# Substitutions in a minibinder against a PTS EIIA component

The target was the EIIA 2 component of a phosphoenolpyruvate-dependent sugar PTS family porter from Coriobacteriales.

Target sequence: MNAMAEVLKRENVQIVDACQDWKDAVHVAVQPLVDQGYVTAGYIDGIISNAEEYGPYFVIAPELALLHARPEQGVIRRQLAVSVVRAGIVFKEGAQPVHLLVTLAATDPDGHIEAMRTLATMFSDPASIRAIIDAKTPDEIYELFTRDI

Starting binder sequence: MTREERIEKYREYLEELLEKAEKVDPKAVKKGRNLEKKAKSKPGVDEWFILDIVISGILAALLAASQ

Predicted structure:
């Protein structure tokens, strides 16, 4: 069973045309989970401040960012969100744009590690990332993320 | 779960990734192990983040090699 299918809700998948910059992208990607009470607004600030201190640690593959911070930085309940940004986001000067932002609210290391394992399996084939980025609707993205793998 | 137990779970996952990566990107493994050593000298929040950063880097190397 796909661990993401147990957590990801169809309403937490979005496509946006562009963001102002990478900090705006973090706000846009995480805000649905703030609005729904899965994370605090401080979780957004935590991700941004961590990246300012340590660099964009959440970029884990070409095209893929797994936006997260420590649970103590604002996680209330376990959840995921998915954002495709058509224009792409440059998280570090000179780097290639990233189009796929997965937001993770994990309450413990097991949930965090399981999300990383699932993403590694899904994206061991670059065609899988491309299909998600090129998807025309949020529903199509949801189906690609929740299918058995 | 204690802080130490949380950190140990990340260390175990990192070792799993390093073993896989040795076969495909030994330079990334060497870099990751040096950073892991640095993380063990910084208990608490910093160690958690250094491990997370190293895990992300090794995972990125593994995904790149799967092409």

Binding was never measured, and all structures and effects described here are computational predictions.

## L14A and D46S

Together, L14A and D46S were predicted to be damaging, so the starting design remained the incumbent. Binder Leu14, in helix 1, had no persistent target contact, and Asp46, in helix 3, only grazed target Tyr54. Neither replacement engaged the target, and so small a change in contacts left the result unexplained.

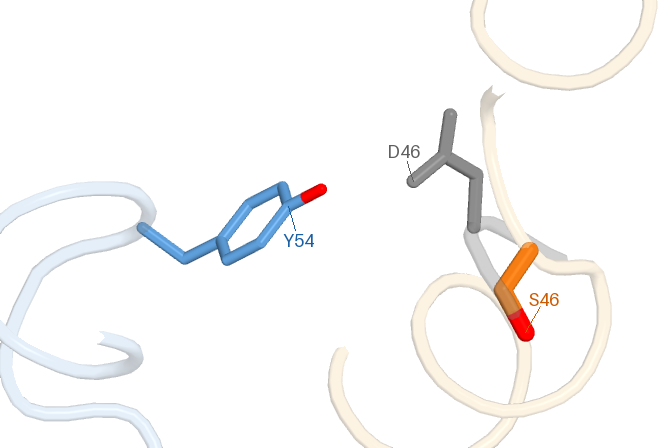
D46S beside target Tyr54, with the old side chain in gray, the new one in orange and target residues in blue. Here and below, any dashes link polar atoms that lie close in one sampled model; the description keeps to bonds found in a majority of the models.

## F49L and Q67N

The combination of F49L and Q67N was predicted to be tolerated, but was not adopted. In binder helix 3, Phe49 had rested against target Asn50, Tyr54, Tyr57 and Arg70, whereas the smaller leucine reached only Asn50 and Tyr54. At the binder's C-terminus, Asn67 preserved the contact with target Pro126. Binder Leu63 lost touch with target Ala61.

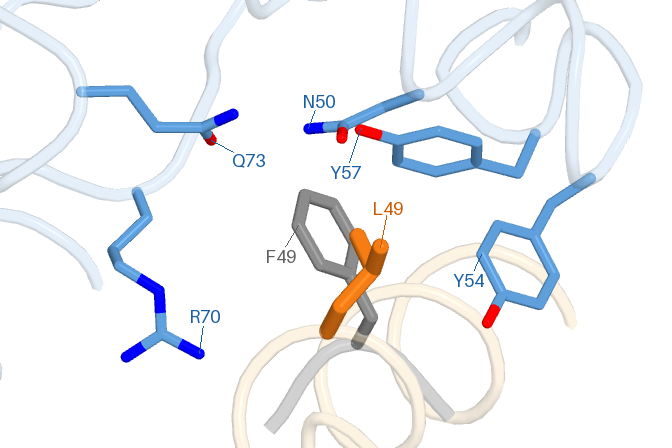
F49L with target Asn50, Tyr54, Tyr57, Arg70 and Gln73.

## Y10H

Y10H was predicted to be damaging and was rejected. Tyr10, in binder helix 1, had lain against target Pro109, His112 and Ile113 and hydrogen-bonded to His112. Histidine instead bonded to target Asp110 and touched Ile113 and Glu114. The binder shifted, making new contacts through helix 3 while its Met1, Arg6 and Lys9 all left target Pro109. The longer tyrosine probably helped to hold helix 1 in register.

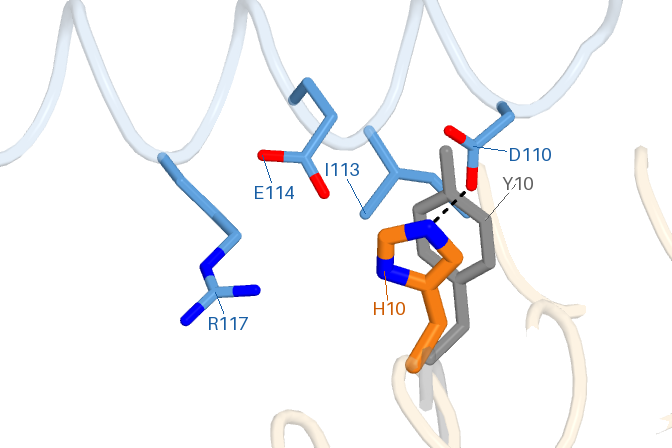
Y10H with target Asp110, Ile113, Glu114 and Arg117, the old binder superposed on the new pose.

## S66A

S66A was tolerated in the prediction, leaving the incumbent in place. Near the end of binder helix 3, Ser66 had touched target Ser124 and hydrogen-bonded to its backbone. Alanine, lacking a hydroxyl, merely brushed that residue, which suggested that the bond contributed little.

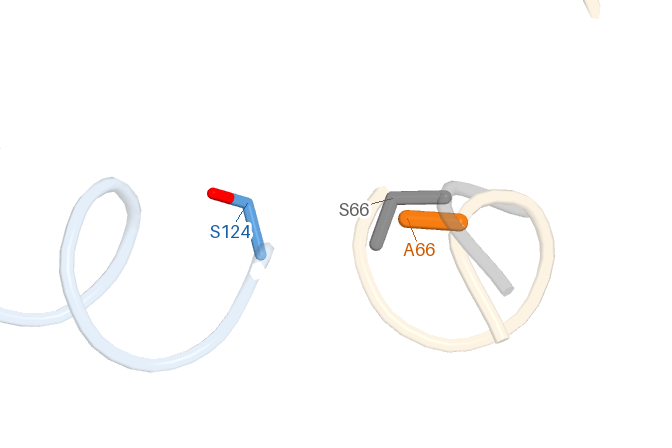
S66A beside target Ser124.

## Y10F, E16V and S66T

A variant combining Y10F, E16V and S66T was predicted to be severely damaging and was discarded. Binder Phe10 kept the tyrosine's packing but could not hydrogen-bond to target His112. Val16, also in helix 1, gave up the salt bridge from Glu16 to target Arg117, while Thr66 behaved like serine. Elsewhere, binder Trp48 gained contact with target Pro71, and binder Ser56 lost its bond to the backbone of target Tyr57. The lost polar interactions were plausible causes, though their shares could not be separated.

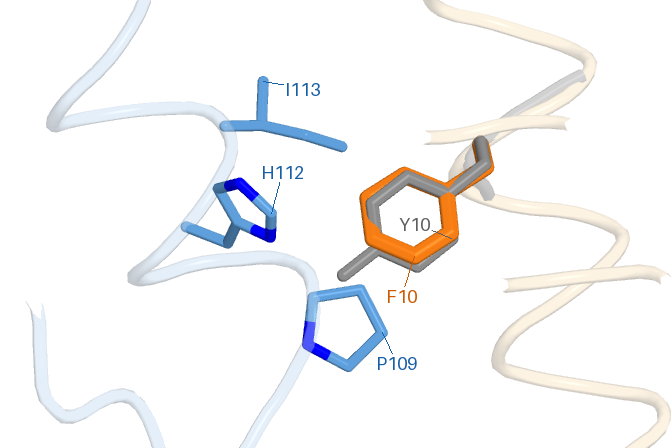
Y10F with target Pro109, His112 and Ile113.

## Y13N

On its own, Y13N was predicted to be severely damaging and was not retained. The ring of Tyr13, in binder helix 1, had covered target Ile113, Met116 and Arg117. With asparagine, the binder could not be placed reliably. A short polar side chain presumably could not cover this largely nonpolar face of the target helix.

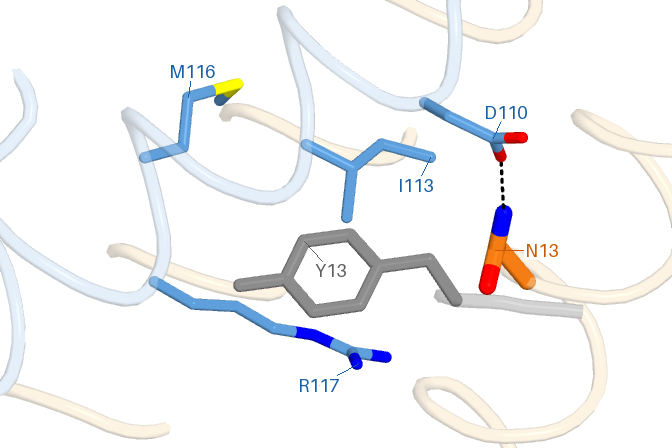
Y13N with target Asp110, Ile113, Met116 and Arg117.

## S66L

S66L was predicted to be tolerated, and the incumbent stood. Binder Leu66 stayed against target Ser124 without the backbone hydrogen bond. Like alanine, it indicated that this peripheral position did not depend on a hydroxyl.

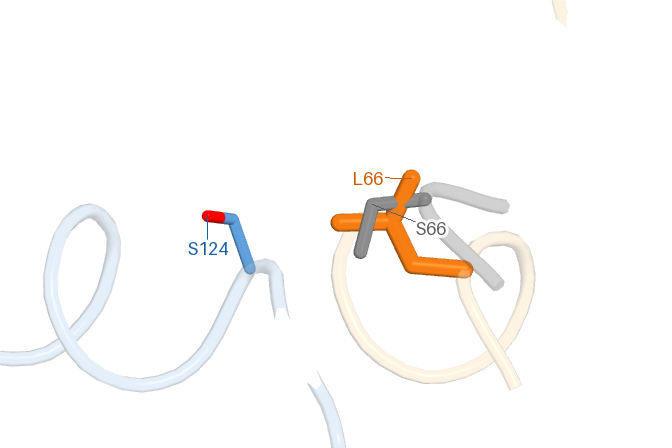
S66L beside target Ser124.

## K38E and A60N

K38E with A60N was predicted to be advantageous, and this variant became the incumbent. Position 38, in binder helix 2, made no lasting target contact with either charge. In helix 3, Ala60 had only skimmed target Ile60. Asn60 hydrogen-bonded to the backbone of target Val59, formed a main-chain bond with Ile60 and lay against Ile60 and Ala61. Binder Ala64 also reached target Pro62. An amide suits exposed loop backbone, making A60N the likelier contributor, although it was not tested alone.

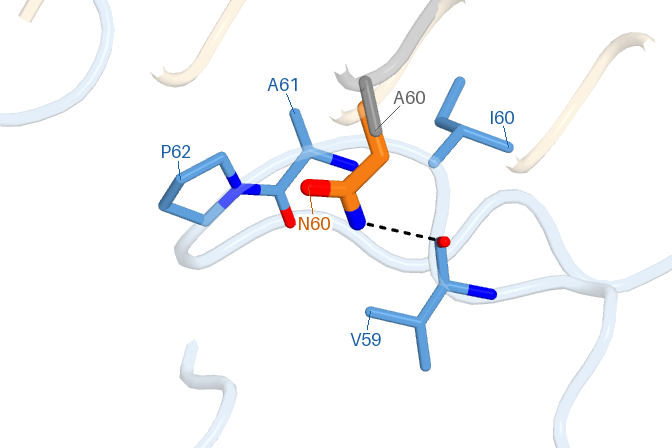
A60N with target Val59, Ile60, Ala61 and Pro62.

## K9Y

The prediction for K9Y was damaging, so lysine was kept. Lys9, in binder helix 1, had touched target Pro109 and formed a salt bridge with Asp110. Tyrosine remained against both residues but carried no charge, suggesting that packing could not replace the ion pair.

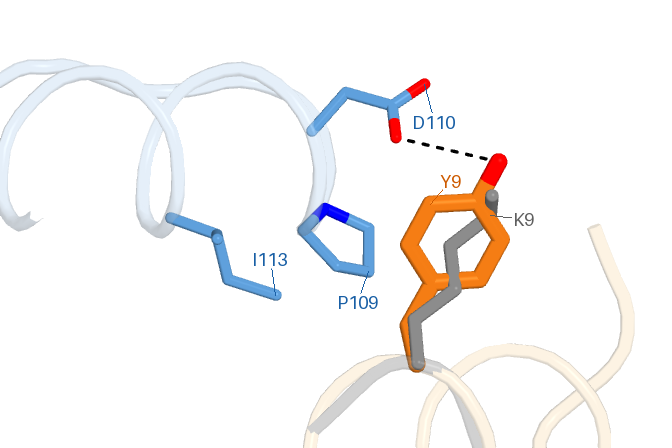
K9Y with target Pro109, Asp110 and Ile113.

## D52P, S56F and L63A

Introduced together, D52P, S56F and L63A were predicted to be severely damaging and were rejected. All lay in binder helix 3. Pro52 lost the aspartate's hydrogen bond to target His68 and may have distorted the helix. Phe56 exchanged the bond to the backbone of target Tyr57 for a nonpolar patch including Ile60, Leu64, Met116 and Leu119. Ala63 made only glancing contacts where leucine had met target Ala61 and Ala120. The binder moved, bringing its Arg3 near the like-charged target Arg70 and breaking the salt bridge to target Arg117. No single substitution could be blamed.

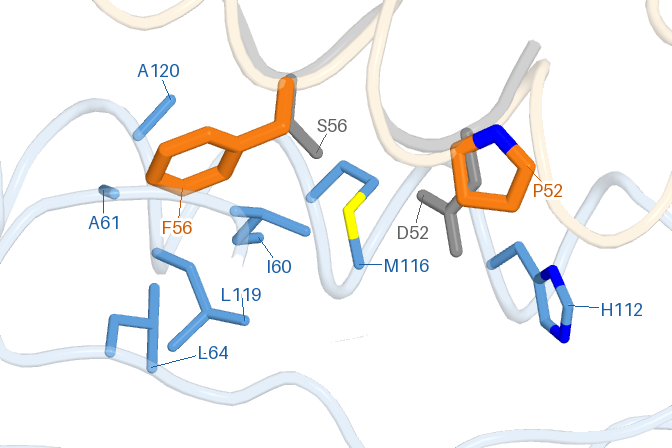
S56F and D52P with target Ile60, Leu64, His112, Met116 and Leu119, the old binder superposed on the new pose.

## K9N

K9N was predicted to be damaging and was set aside. Binder Asn9 lost the contacts with target Pro109 and Asp110 and only brushed Ile113. Both replacements for Lys9 had removed the salt bridge, pointing to the positive charge as the useful feature.

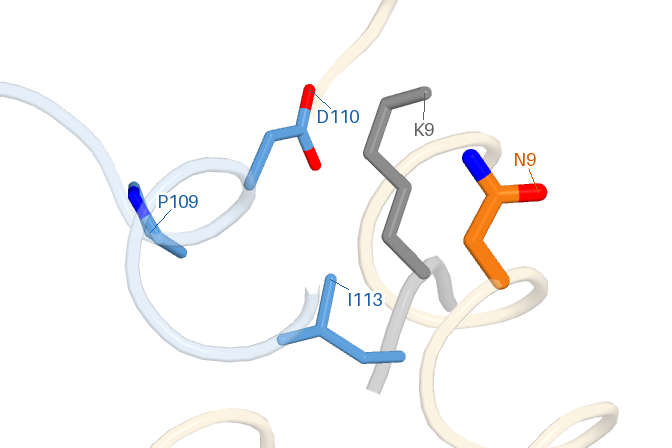
K9N with target Pro109, Asp110 and Ile113.

## E16K and L63R

Pairing E16K with L63R was predicted to be severely damaging, and the incumbent was unchanged. No dependable binding arrangement emerged. In the earlier geometry, binder Lys16 would have faced target Arg117 with a like charge, and binder Arg63 would have put a long, charged group against target Ala61 and Ala120. Either could have disrupted the interface.

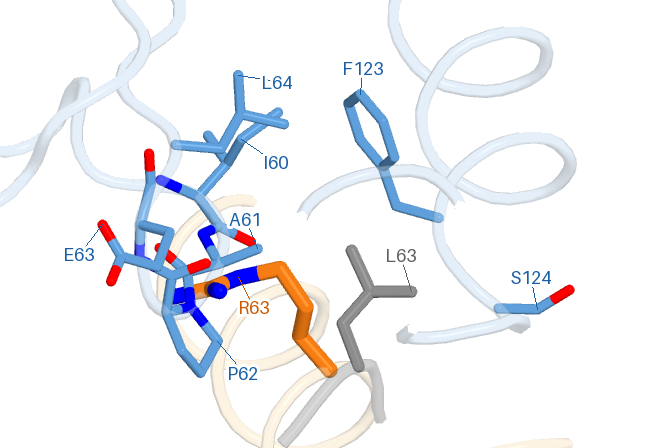
L63R, superposed on the earlier design's pose, with target Ile60, Ala61, Pro62, Glu63, Leu64, Phe123 and Ser124.

## W48E

W48E was predicted to be advantageous and was carried into a new incumbent. Trp48, in binder helix 3, had leaned on target Arg70, whereas glutamate made no consistent target contact. A salt bridge between binder Arg6 and target Glu72 also disappeared. The contacts therefore did not explain the gain, although negative charge near target Arg70 may have helped.

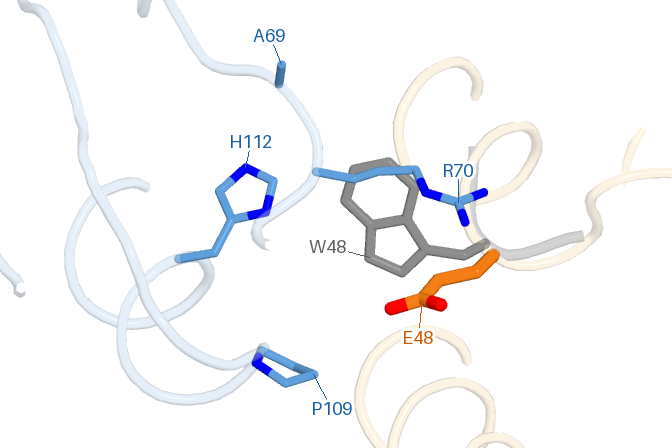
W48E with target Ala69, Arg70, Pro109 and His112.

## K30E, S56N and S66A

K30E, S56N and S66A were jointly predicted to be advantageous, and all passed into the incumbent. Binder position 30, in helix 2, stayed clear of the target. Asn56 kept the serine's hydrogen bond to the backbone of target Tyr57 and added packing against Tyr57 and Ile60. Ala66 touched target Ser124 without bonding to it. Binder Ile53 and Gln67 gained contacts with target Tyr57 and Pro62, respectively, while binder Asp46 lost a salt bridge to target Arg70 and Asn60 left target Ala61. Since S66A had earlier been neutral, the closer fit of Asn56 was a plausible but unproven explanation.

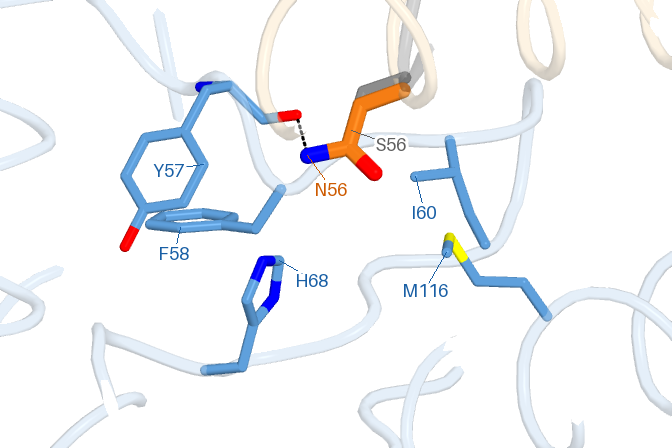
S56N with target Tyr57, Phe58, Ile60, His68 and Met116.

## R6W, A64W and Q67Y

The set R6W, A64W and Q67Y was predicted to be severely damaging and was not adopted. In binder helix 1, Trp6 spread beyond the arginine's contact with target Pro109 to Pro71, Thr107, Asp108 and His112. Trp64, like alanine, met target Pro62. Tyr67 kept the contacts with target Pro62 and Pro126 but lost the glutamine's hydrogen bond to the Phe123 backbone. Binder Tyr10 also left target Pro109, and binder Asn56 lost its bond to target Tyr57. The added bulk may collectively have unsettled these neighbouring interactions.

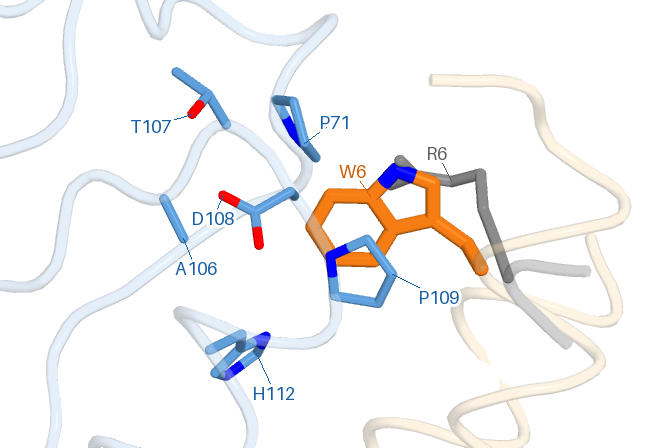
R6W with target Pro71, Ala106, Thr107, Asp108, Pro109 and His112.

## Y10N, V45N and I55K

Combined, Y10N, V45N and I55K were predicted to be severely damaging and were discarded. The binder had no credible placement on the target. Its Tyr10 had engaged target Pro109, His112 and Ile113, while in helix 3 Val45 had met target Arg70 and Ile55 target Met116. Replacing all of them with polar side chains probably removed too much nonpolar packing.

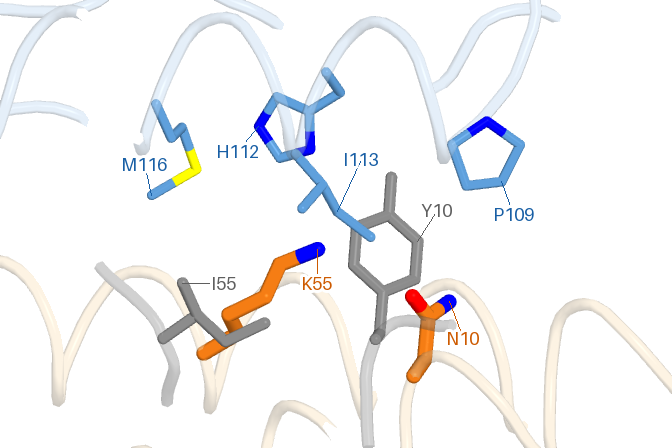
Y10N and I55K with target Pro109, His112, Ile113 and Met116.

## The final design and the target's preferences

The best design carried K30E, K38E, W48E, S56N, A60N and S66A. It was predicted to be a large improvement on the start, with a confidently modelled interface.

Final binder sequence: MTREERIEKYREYLEELLEKAEKVDPKAVEKGRNLEKEAKSKPGVDEEFILDIVINGILNALLAAAQ

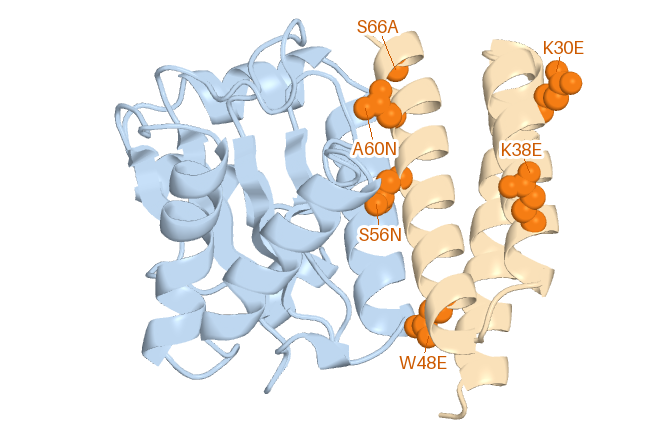
The final complex, with the target in pale blue, the binder in pale orange and side chains differing from the start as orange spheres.

In binder helix 1, the predictions favored Tyr10 against target Pro109 and His112, Tyr13 across target Ile113, Met116 and Arg117, and a positive residue at position 9 opposite target Asp110. Single substitutions supported each of these. The case for an acidic binder residue 16 opposite target Arg117 rested on combined changes.

In binder helix 3, the predictions favored asparagines at 56 and 60, bonding to the backbone of the target loop from Tyr57 to Ile60, though neither was tested alone. Combined variants were also consistent with keeping binder Asp52 at target His68 and nonpolar side chains at binder positions 55 and 63, against target Met116 and Ala120. Glutamate was preferred to tryptophan at binder position 48, while position 66 accepted alanine or leucine and position 49 appeared to accept leucine.

The predictions disfavored shrinking the helix 1 tyrosines or neutralizing Lys9, as well as combinations that put proline in helix 3, charges on nonpolar patches or several bulky aromatics at the interface edges. Broader contact did not compensate when the binder's register or existing polar interactions were lost.